The target is the phosphatase-like domain of a beta-lactamase hydrolase-like protein from Methylobacillus.

Target sequence: MTLTTNTFSDKFSSCPQLTVEQVADAAAAGFKTIINNRPDGEGGAEQPRSEDIRQAAEAHGLRYVHIPVVPGQMTPAQVEELAALLPSLPTPILGFCKLGTRAVNIYQQALARSPQS

Starting nanobody, numbered sequentially along the chain: QVQLQESGGGLVQPGGSLRLSCAASGSLSSPEYVGWYRQAPGKQREPVAISLDPSSGIYAEPVKGRFTISRDNAQNKVYLQMNSLKPEDTAVYYCWLFNREAGKFSWGQGTQVTVSS

Computed backbone of the complex, before any changes:
Amino acid sequence: MTLTTNTFSDKFSSCPQLTVEQVADAAAAGFKTIINNRPDGEGGAEQPRSEDIRQAAEAHGLRYVHIPVVPGQMTPAQVEELAALLPSLPTPILGFCKLGTRAVNIYQQALARSPQS
Amino acid sequence: QVQLQESGGGLVQPGGSLRLSCAASGSLSSPEYVGWYRQAPGKQREPVAISLDPSSGIYAEPVKGRFTISRDNAQNKVYLQMNSLKPEDTAVYYCWLFNREAGKFSWGQGTQVTVSS
């Protein structure tokens, strides 16, 4: 079975935790960037490591960004970090965490603050 | 407080090369993102390159294959190697750093790069 995503816009979709295998599905679906908003170790030993997702993403020609957000503890600094990156990241973007919610929330806030300086 | 000072700008002919350097004043105590923006006359400041870690960079499409960002965290320096320069690369180039611990950007004063015959 392939990848199921929640489309926020033509530039951004979210999903739950990606597997290493699903990175190929993201590439096939046309995504150009993967953003991982999940801290390593949050789901224990069964959670894919950020490094493994990164290697798969790069193998398929996708950009990869890891901005880990602890549930319920998103900070303004993390929002500004994504806002600084968004002008450079190729779209469409696939953001994930455990359930996808953090990915959508940080993206929405970063869009509102994206710098034009 | 981290202060940034750029150097290495100047006048260069089309096809030439320049290496920009950015010295950070102070110890980098945690992973930081570093990058370069540029602003051409009459245009908005735009991203050029971002280093997420010492081994990876994200480049704007117009500079891919020609520019290389690198950094030396031990010496608190960031570099931008610019090859095959074109008149369209003429701009003020700004070094920036995002301190993930403090949640703050630091920007340099900018260095002029002029590509002209």
């Amino acid at each position: 079975m392939t990848l199921t995503t929640n489309t926020f816009s033509d530039k951004f979709s979210s999903c739950p935790q990606l597997t290493v295998e699903q990175v190929a599905d993201a590439a096939a679906a046309g995504f150009k960037t993967i953003i991982n908003n999940r801290p390593d170790g949050e789901g224990g030993a069964e959670q894919p490591r950020s490094e493994d997702i990164r290697q798969a993403a790069e193998a398929h020609g996708l950009r990869y960004v890891h901005i880990p957000v602890v549930p319920g503890q998103m900070t303004p600094a993390q929002v500004e970090e994504l806002a600084a990156l968004l002008p450079s990241l190729p779209t469409p973007i696939l953001g994930f965490c455990k359930l996808g919610t953090r990915a959508v929330n940080i993206y929405q806030q970063a869009l509102a603050r994206s710098p034009q300086s | 407080q981290v202060q940034l000072q750029e150097s290495g700008g100047g006048l260069v002919q089309p096809g030439g090369s320049l290496r920009l350097s950015c010295a950070a004043s102070g110890s980098l105590s945690s992973p930081e993102y570093v990058g370069w923006y540029r602003q051409a006359p009459g245009k908005q400041r735009e991203p050029v390159a971002i280093s997420l870690d010492p081994s990876s960079g994200i480049y704007a499409e117009p500079v891919k294959g020609r520019f290389t960002i690198s950094r030396d965290n031990a010496q608190n320096k960031v570099y931008l190697q610019m090859n095959s320069l074109k008149p369209e690369d003429t701009a003020v180039y700004y070094c920036w750093l995002f301190n993930r611990e403090a949640g703050k950007f630091s920007w340099g004063q900018g260095t002029q790069v002029t590509v002209s015959s």

All structures and binding effects described here were computed, not measured.

The first design carried R100N in the nanobody's CDR3, and its predicted binding was weaker than that of the starting sequence. Arg100 had packed against the target's helical Glu81 and formed a salt bridge with it. Asparagine is shorter and neutral, so it probably could replace neither the reach nor the charge. The mutant could not be placed reliably on the target, and the starting design remained the running best.

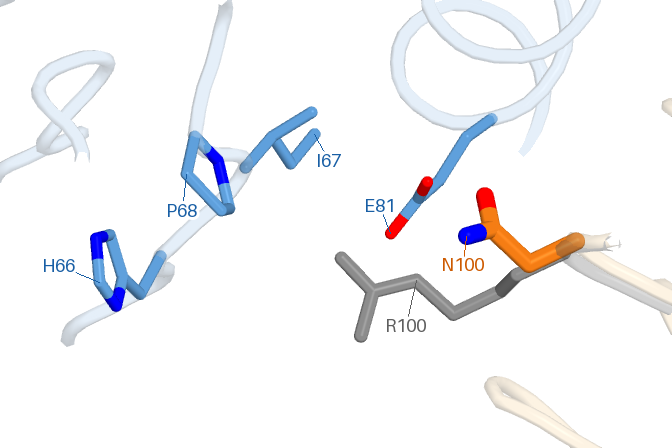
R100N laid onto the earlier pose near target His66, Ile67, Pro68 and Glu81, with the old side chain gray, the new one orange and the target's residues blue. Only one of the repeated predictions is pictured each time, with dashes for its possible hydrogen bonds; some don't hold up in repeat predictions, and the text doesn't count them.

R100Q was also predicted to impair binding relative to the running best. Glutamine restores some of arginine's length and can donate hydrogen bonds, but it cannot form a salt bridge with the target's Glu81. The modelled complex was again uncertain, suggesting that a longer polar side chain was not enough.

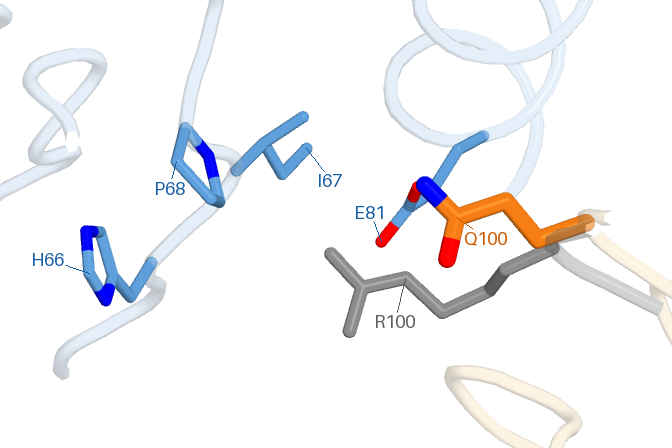
R100Q overlaid on the earlier pose, beside target His66, Ile67, Pro68 and Glu81.

With G103L, further along CDR3, predicted binding fell below the running best. Gly103 had only grazed Ala77 and Glu80 on the target helix. Leucine adds a bulky nonpolar group near that acidic residue and restricts the backbone, either of which might have unsettled the loop. No dependable binding geometry emerged to distinguish these explanations.

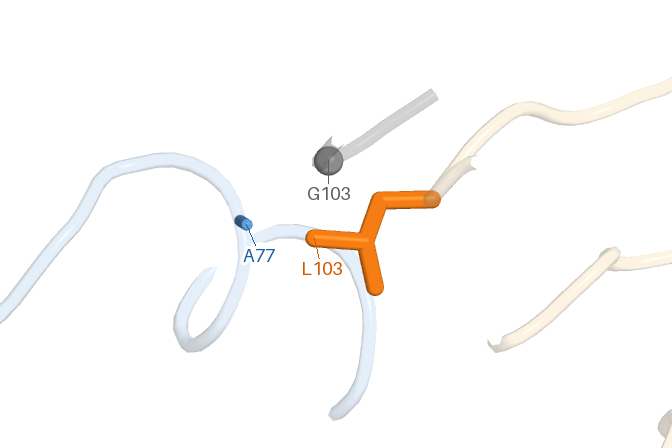
G103L with the target's Ala77.

The CDR2 mutation I50A weakened predicted binding. In the running best, Ile50 rested against the target's Ser88, on the same helix as Glu81. Alanine keeps only a methyl group of that branched side chain, so lost packing is a plausible cause, although the mutant's position on the target was too uncertain to confirm it.

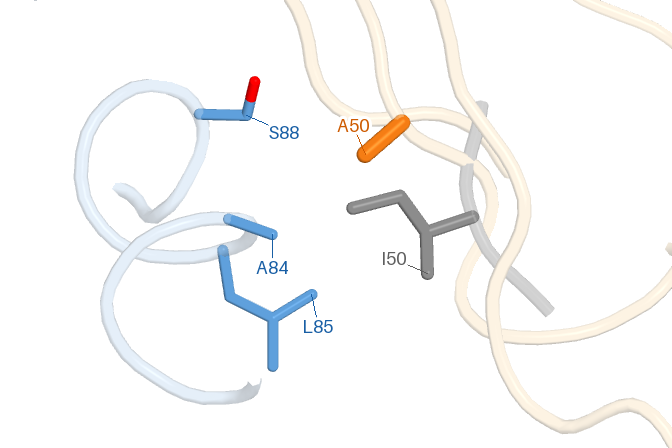
I50A with target Ala84, Leu85 and Ser88.

G103H gave weaker predicted binding than the running best. Histidine put a polar ring where glycine had lightly brushed the target's Ala77 and Glu80, and the complex had no well-defined arrangement. Since a polar side chain fared poorly as well, leucine's hydrophobicity was unlikely to be the whole problem at this position.

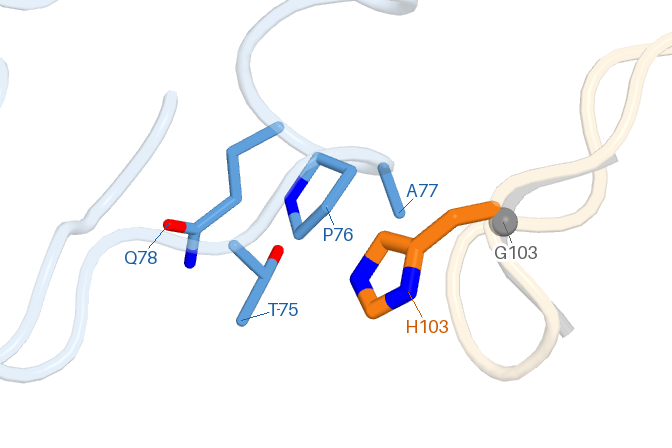
G103H superimposed on the earlier pose, near target Thr75, Pro76, Ala77 and Gln78.

R100L was predicted to impair binding. Leucine could in principle mimic the packing of arginine's aliphatic stem against the target's Glu81, but it offers the carboxylate neither a charge nor a hydrogen bond. The prediction did not settle on a trustworthy complex, and Arg100 stayed in the running best.

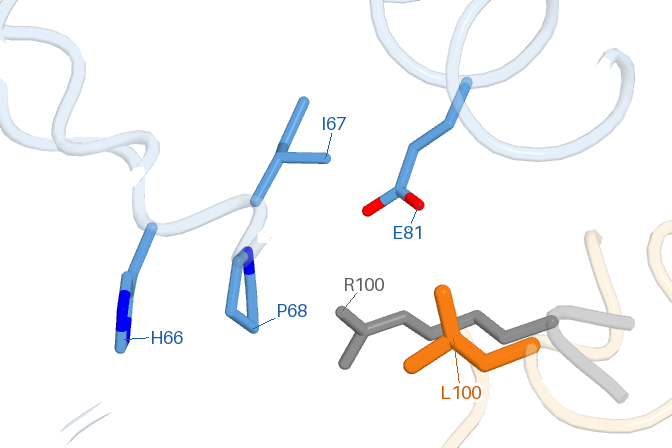
R100L laid onto the earlier pose, with target His66, Ile67, Pro68 and Glu81.

Predicted binding was weaker with W96I, at the base of CDR3. Trp96 had made only marginal contact with the target's Ala84, yet the isoleucine mutant could not be positioned with confidence. So faint a contact does not explain the result well. The large indole may have supported neighbouring nanobody residues in a way that the smaller side chain could not.

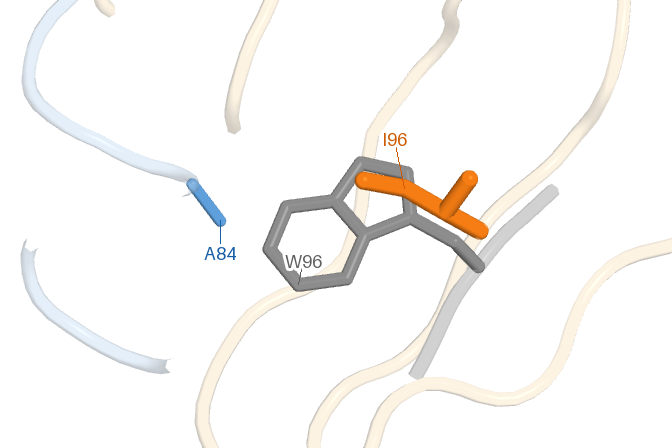
W96I with the target's Ala84.

G103S lowered predicted binding compared with the running best. Serine is a small addition at a site that had scarcely reached the target's Ala77 and Glu80, but it too left the binding geometry unresolved. Taken with leucine and histidine, this suggested that the loop needed either glycine's backbone freedom or the space left by having no side chain.

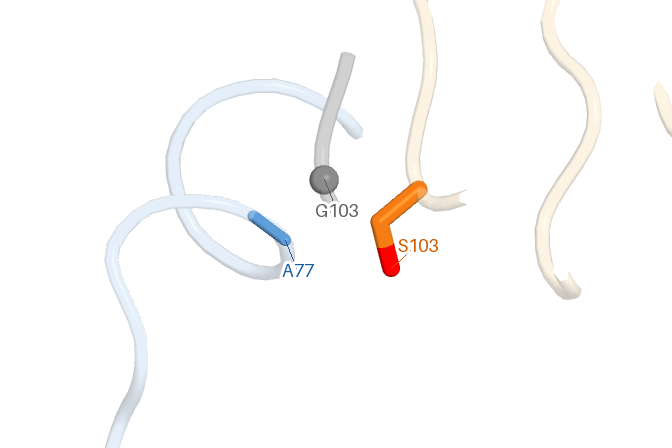
G103S with the target's Ala77.

For L52W in CDR2, the prediction was weaker binding. Leu52 had been just within reach of the target's Leu85. Tryptophan offers more nonpolar surface, but its broad, rigid ring may have been too large for the space beside that residue. The mutant had no reliable placement, so crowding remains an inference, and Leu52 was retained.

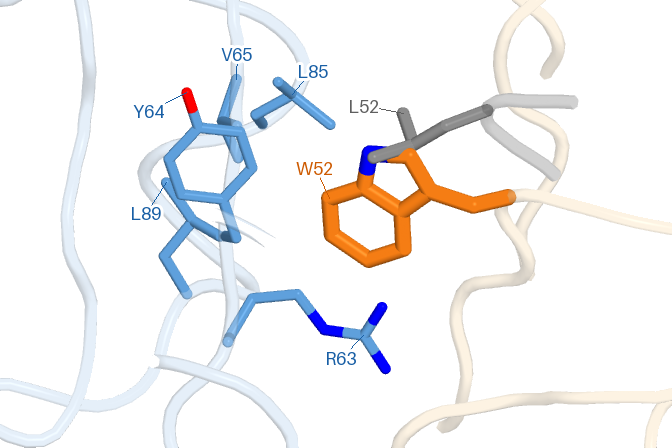
L52W among target Arg63, Tyr64, Val65, Leu85 and Leu89.

I50P was predicted to bind more weakly than the running best. Proline removes the isoleucine side chain that had leaned on the target's Ser88, and it also constrains the backbone and eliminates an amide hydrogen. As with alanine, the complex was poorly defined. Both results were consistent with a need for isoleucine's bulk, with backbone strain a possible extra cost for proline.

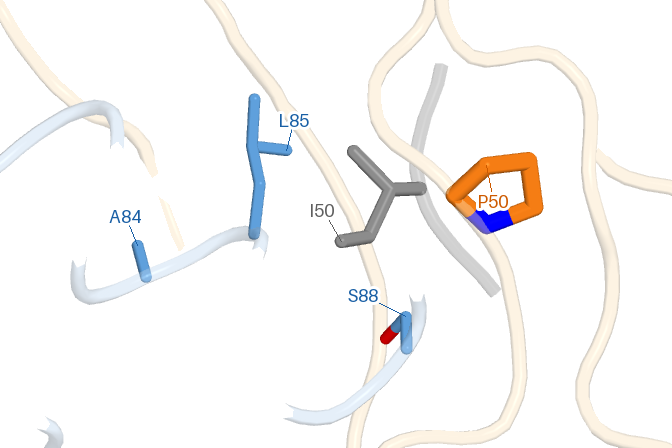
I50P overlaid on the earlier pose, near target Ala84, Leu85 and Ser88.

The CDR1 mutation S29A impaired predicted binding. Ser29 had no persistent contact with the target, yet removing its hydroxyl left the model unsure where the nanobody sat. The contacts offer no explanation. The serine may have helped shape its loop, or the starting complex may have been marginal enough for small changes to upset it.

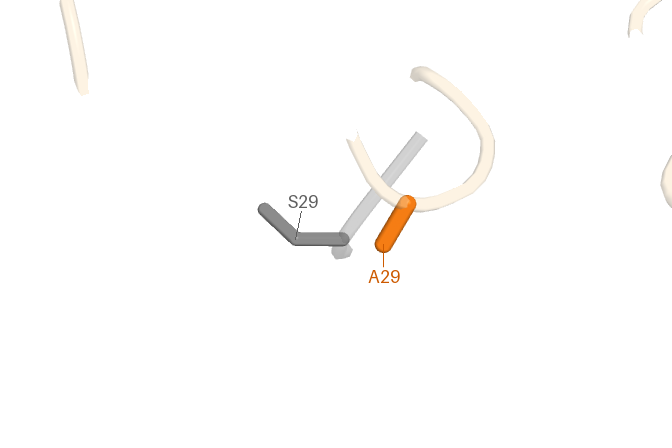
S29A laid onto the earlier pose, with no target residue close enough to be drawn.

R100F produced weaker predicted binding than the running best. Phenylalanine supplies a large packing surface but no positive charge for the target's Glu81, and no credible complex was found. Amide, aliphatic and aromatic replacements had now all fared worse than arginine. Their shared loss of the salt bridge was the simplest explanation, though none separated arginine's charge from its length and shape.

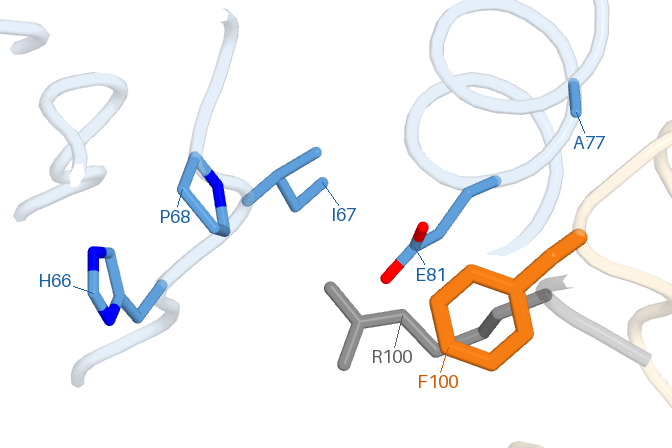
R100F superimposed on the earlier pose, with target His66, Ile67, Pro68, Ala77 and Glu81.

With F105K in CDR3, predicted binding was much stronger, and this design became the running best. Phe105 had packed against the target's Glu80 and Ala84, whereas Lys105 made no lasting contact with the target. The gain therefore could not be traced to a new direct interaction. A flexible, positive side chain may have suited the surroundings of Glu80 and Glu81 better than an aromatic ring, or removing the ring may have let the nanobody seat itself better.

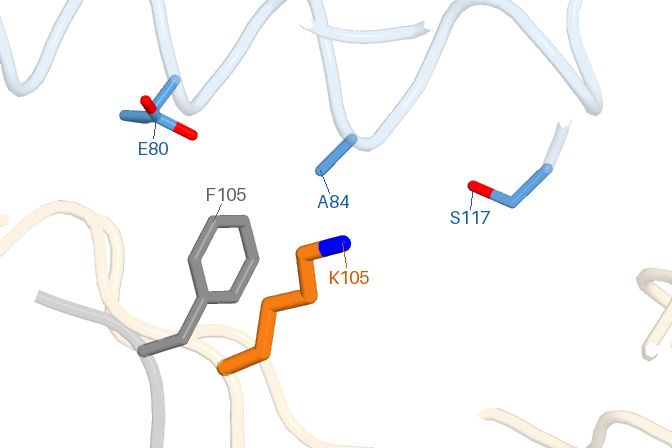
F105K with target Glu80, Ala84 and Ser117.

S56Q, made in CDR2 on the F105K background, was predicted to improve binding. Ser56 had only skimmed the target's Arg63. Gln56 packed against that residue and hydrogen-bonded to the backbone of Tyr64, both in a target strand. Glutamine's extra length probably brought a polar group within reach of backbone atoms that serine could not engage. Elsewhere, the nanobody's Ile50 and Leu52 gained packing against target Leu85, and its Ile58 against target Leu89, suggesting a closer fit across CDR2. The running best now carried both mutations.

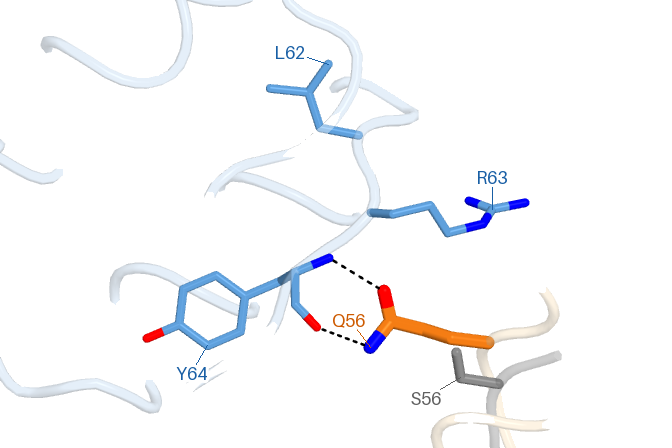
S56Q with target Leu62, Arg63 and Tyr64.

Adding G57T, the adjacent CDR2 position, gave stronger predicted binding than that double mutant. Gly57 had hydrogen-bonded through its backbone to the target's Arg63, and Thr57 kept this bond without adding a side-chain contact. The nanobody's framework Pro47 gained packing on target Ser88, while Ile50 lost its packing on target Leu85 and Trp96 its packing on target Ala84. These mixed changes do not clearly account for the gain, though threonine may have steadied the backbone in a useful conformation. The mutation joined the running best.

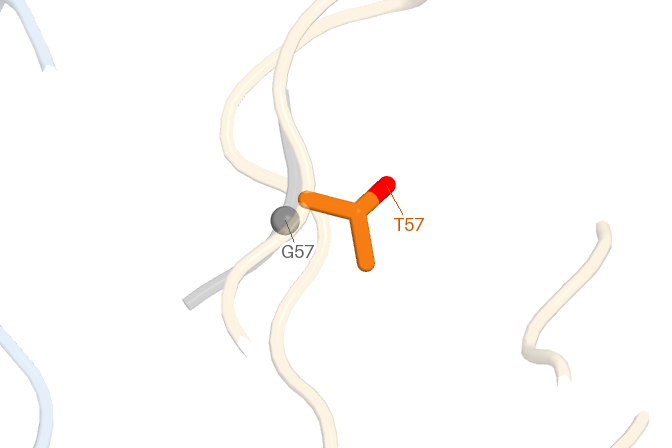
G57T, with no target residue near enough to be drawn.

T57E left predicted binding essentially unchanged from the running best. Glu57 preserved the backbone hydrogen bond to the target's Arg63 but formed no salt bridge with it, despite the complementary charge. Threonine and glutamate differ in shape and charge, so their similar results suggested that this position worked mainly through its backbone, with either one possibly limiting the flexibility that glycine allowed. Thr57 was kept.

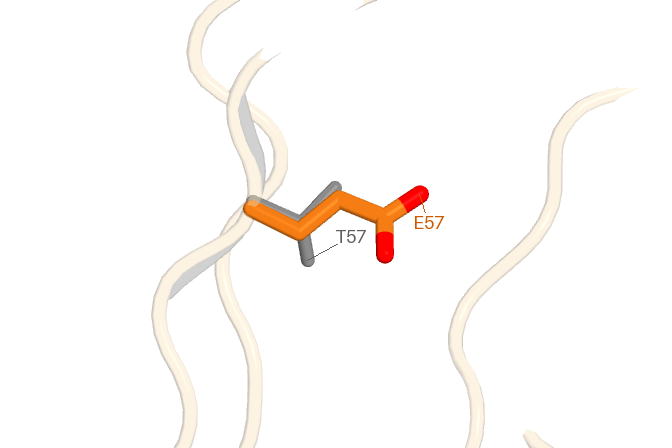
T57E, with no target residue within drawing range.

The best design overall combined F105K, S56Q and G57T. Its predicted binding was much stronger than that of the starting nanobody, and its interface was modelled with confidence.

Final sequence: QVQLQESGGGLVQPGGSLRLSCAASGSLSSPEYVGWYRQAPGKQREPVAISLDPSQTIYAEPVKGRFTISRDNAQNKVYLQMNSLKPEDTAVYYCWLFNREAGKKSWGQGTQVTVSS

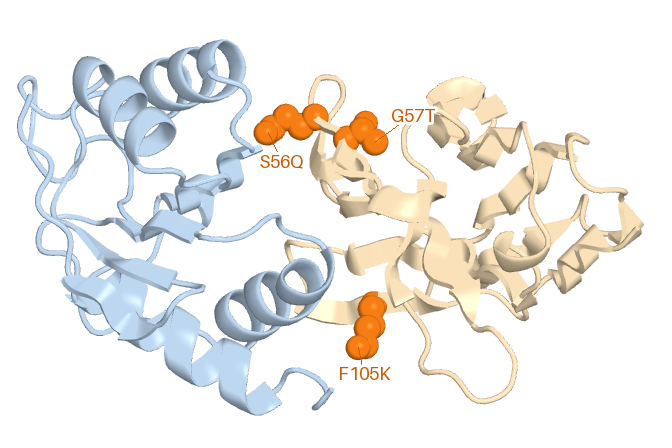
The whole final complex, with the target pale blue, the nanobody pale orange and the side chains that differ from the start shown as orange spheres.

The predictions favored a binder that engaged both the target helix running through Glu81 and the strand containing Arg63. Glu81 was the polar anchor, forming a salt bridge with the nanobody's Arg100 and a hydrogen bond with its Tyr33. Arg100 also reached the backbone of target His66. Aromatic and aliphatic side chains covered the surrounding surface: the nanobody's Phe98 lay on target Glu80, Glu81 and Ala84, its Tyr33 and Leu52 on Leu85, its Pro47 on Pro87 and Ser88, and its Ile58 on Arg63, Ser88, Leu89 and Pro90.

Along the strand, the predictions favored a polar side chain long enough to reach the backbone of target Tyr64, as Gln56 did, and threonine or glutamate at nanobody position 57, whose backbone bonded to Arg63. Nearby, the nanobody's Ser55 hydrogen-bonded to target Arg54 and Glu58. Its Asp53 lay close to the like-charged Glu58, a possible liability that was not tested.

On the nanobody, lysine was strongly preferred to phenylalanine at position 105, even without a direct contact. The changes to avoid, all tested only on the starting sequence, were neutral replacements for Arg100, side chains at Gly103, smaller residues at Ile50 or Trp96, tryptophan at Leu52 and alanine at Ser29. Overall, the predictions favored a long, positive partner for Glu81, moderately sized nonpolar side chains around Leu85, and hydrogen-bonding partners for Arg63 and the Tyr64 backbone.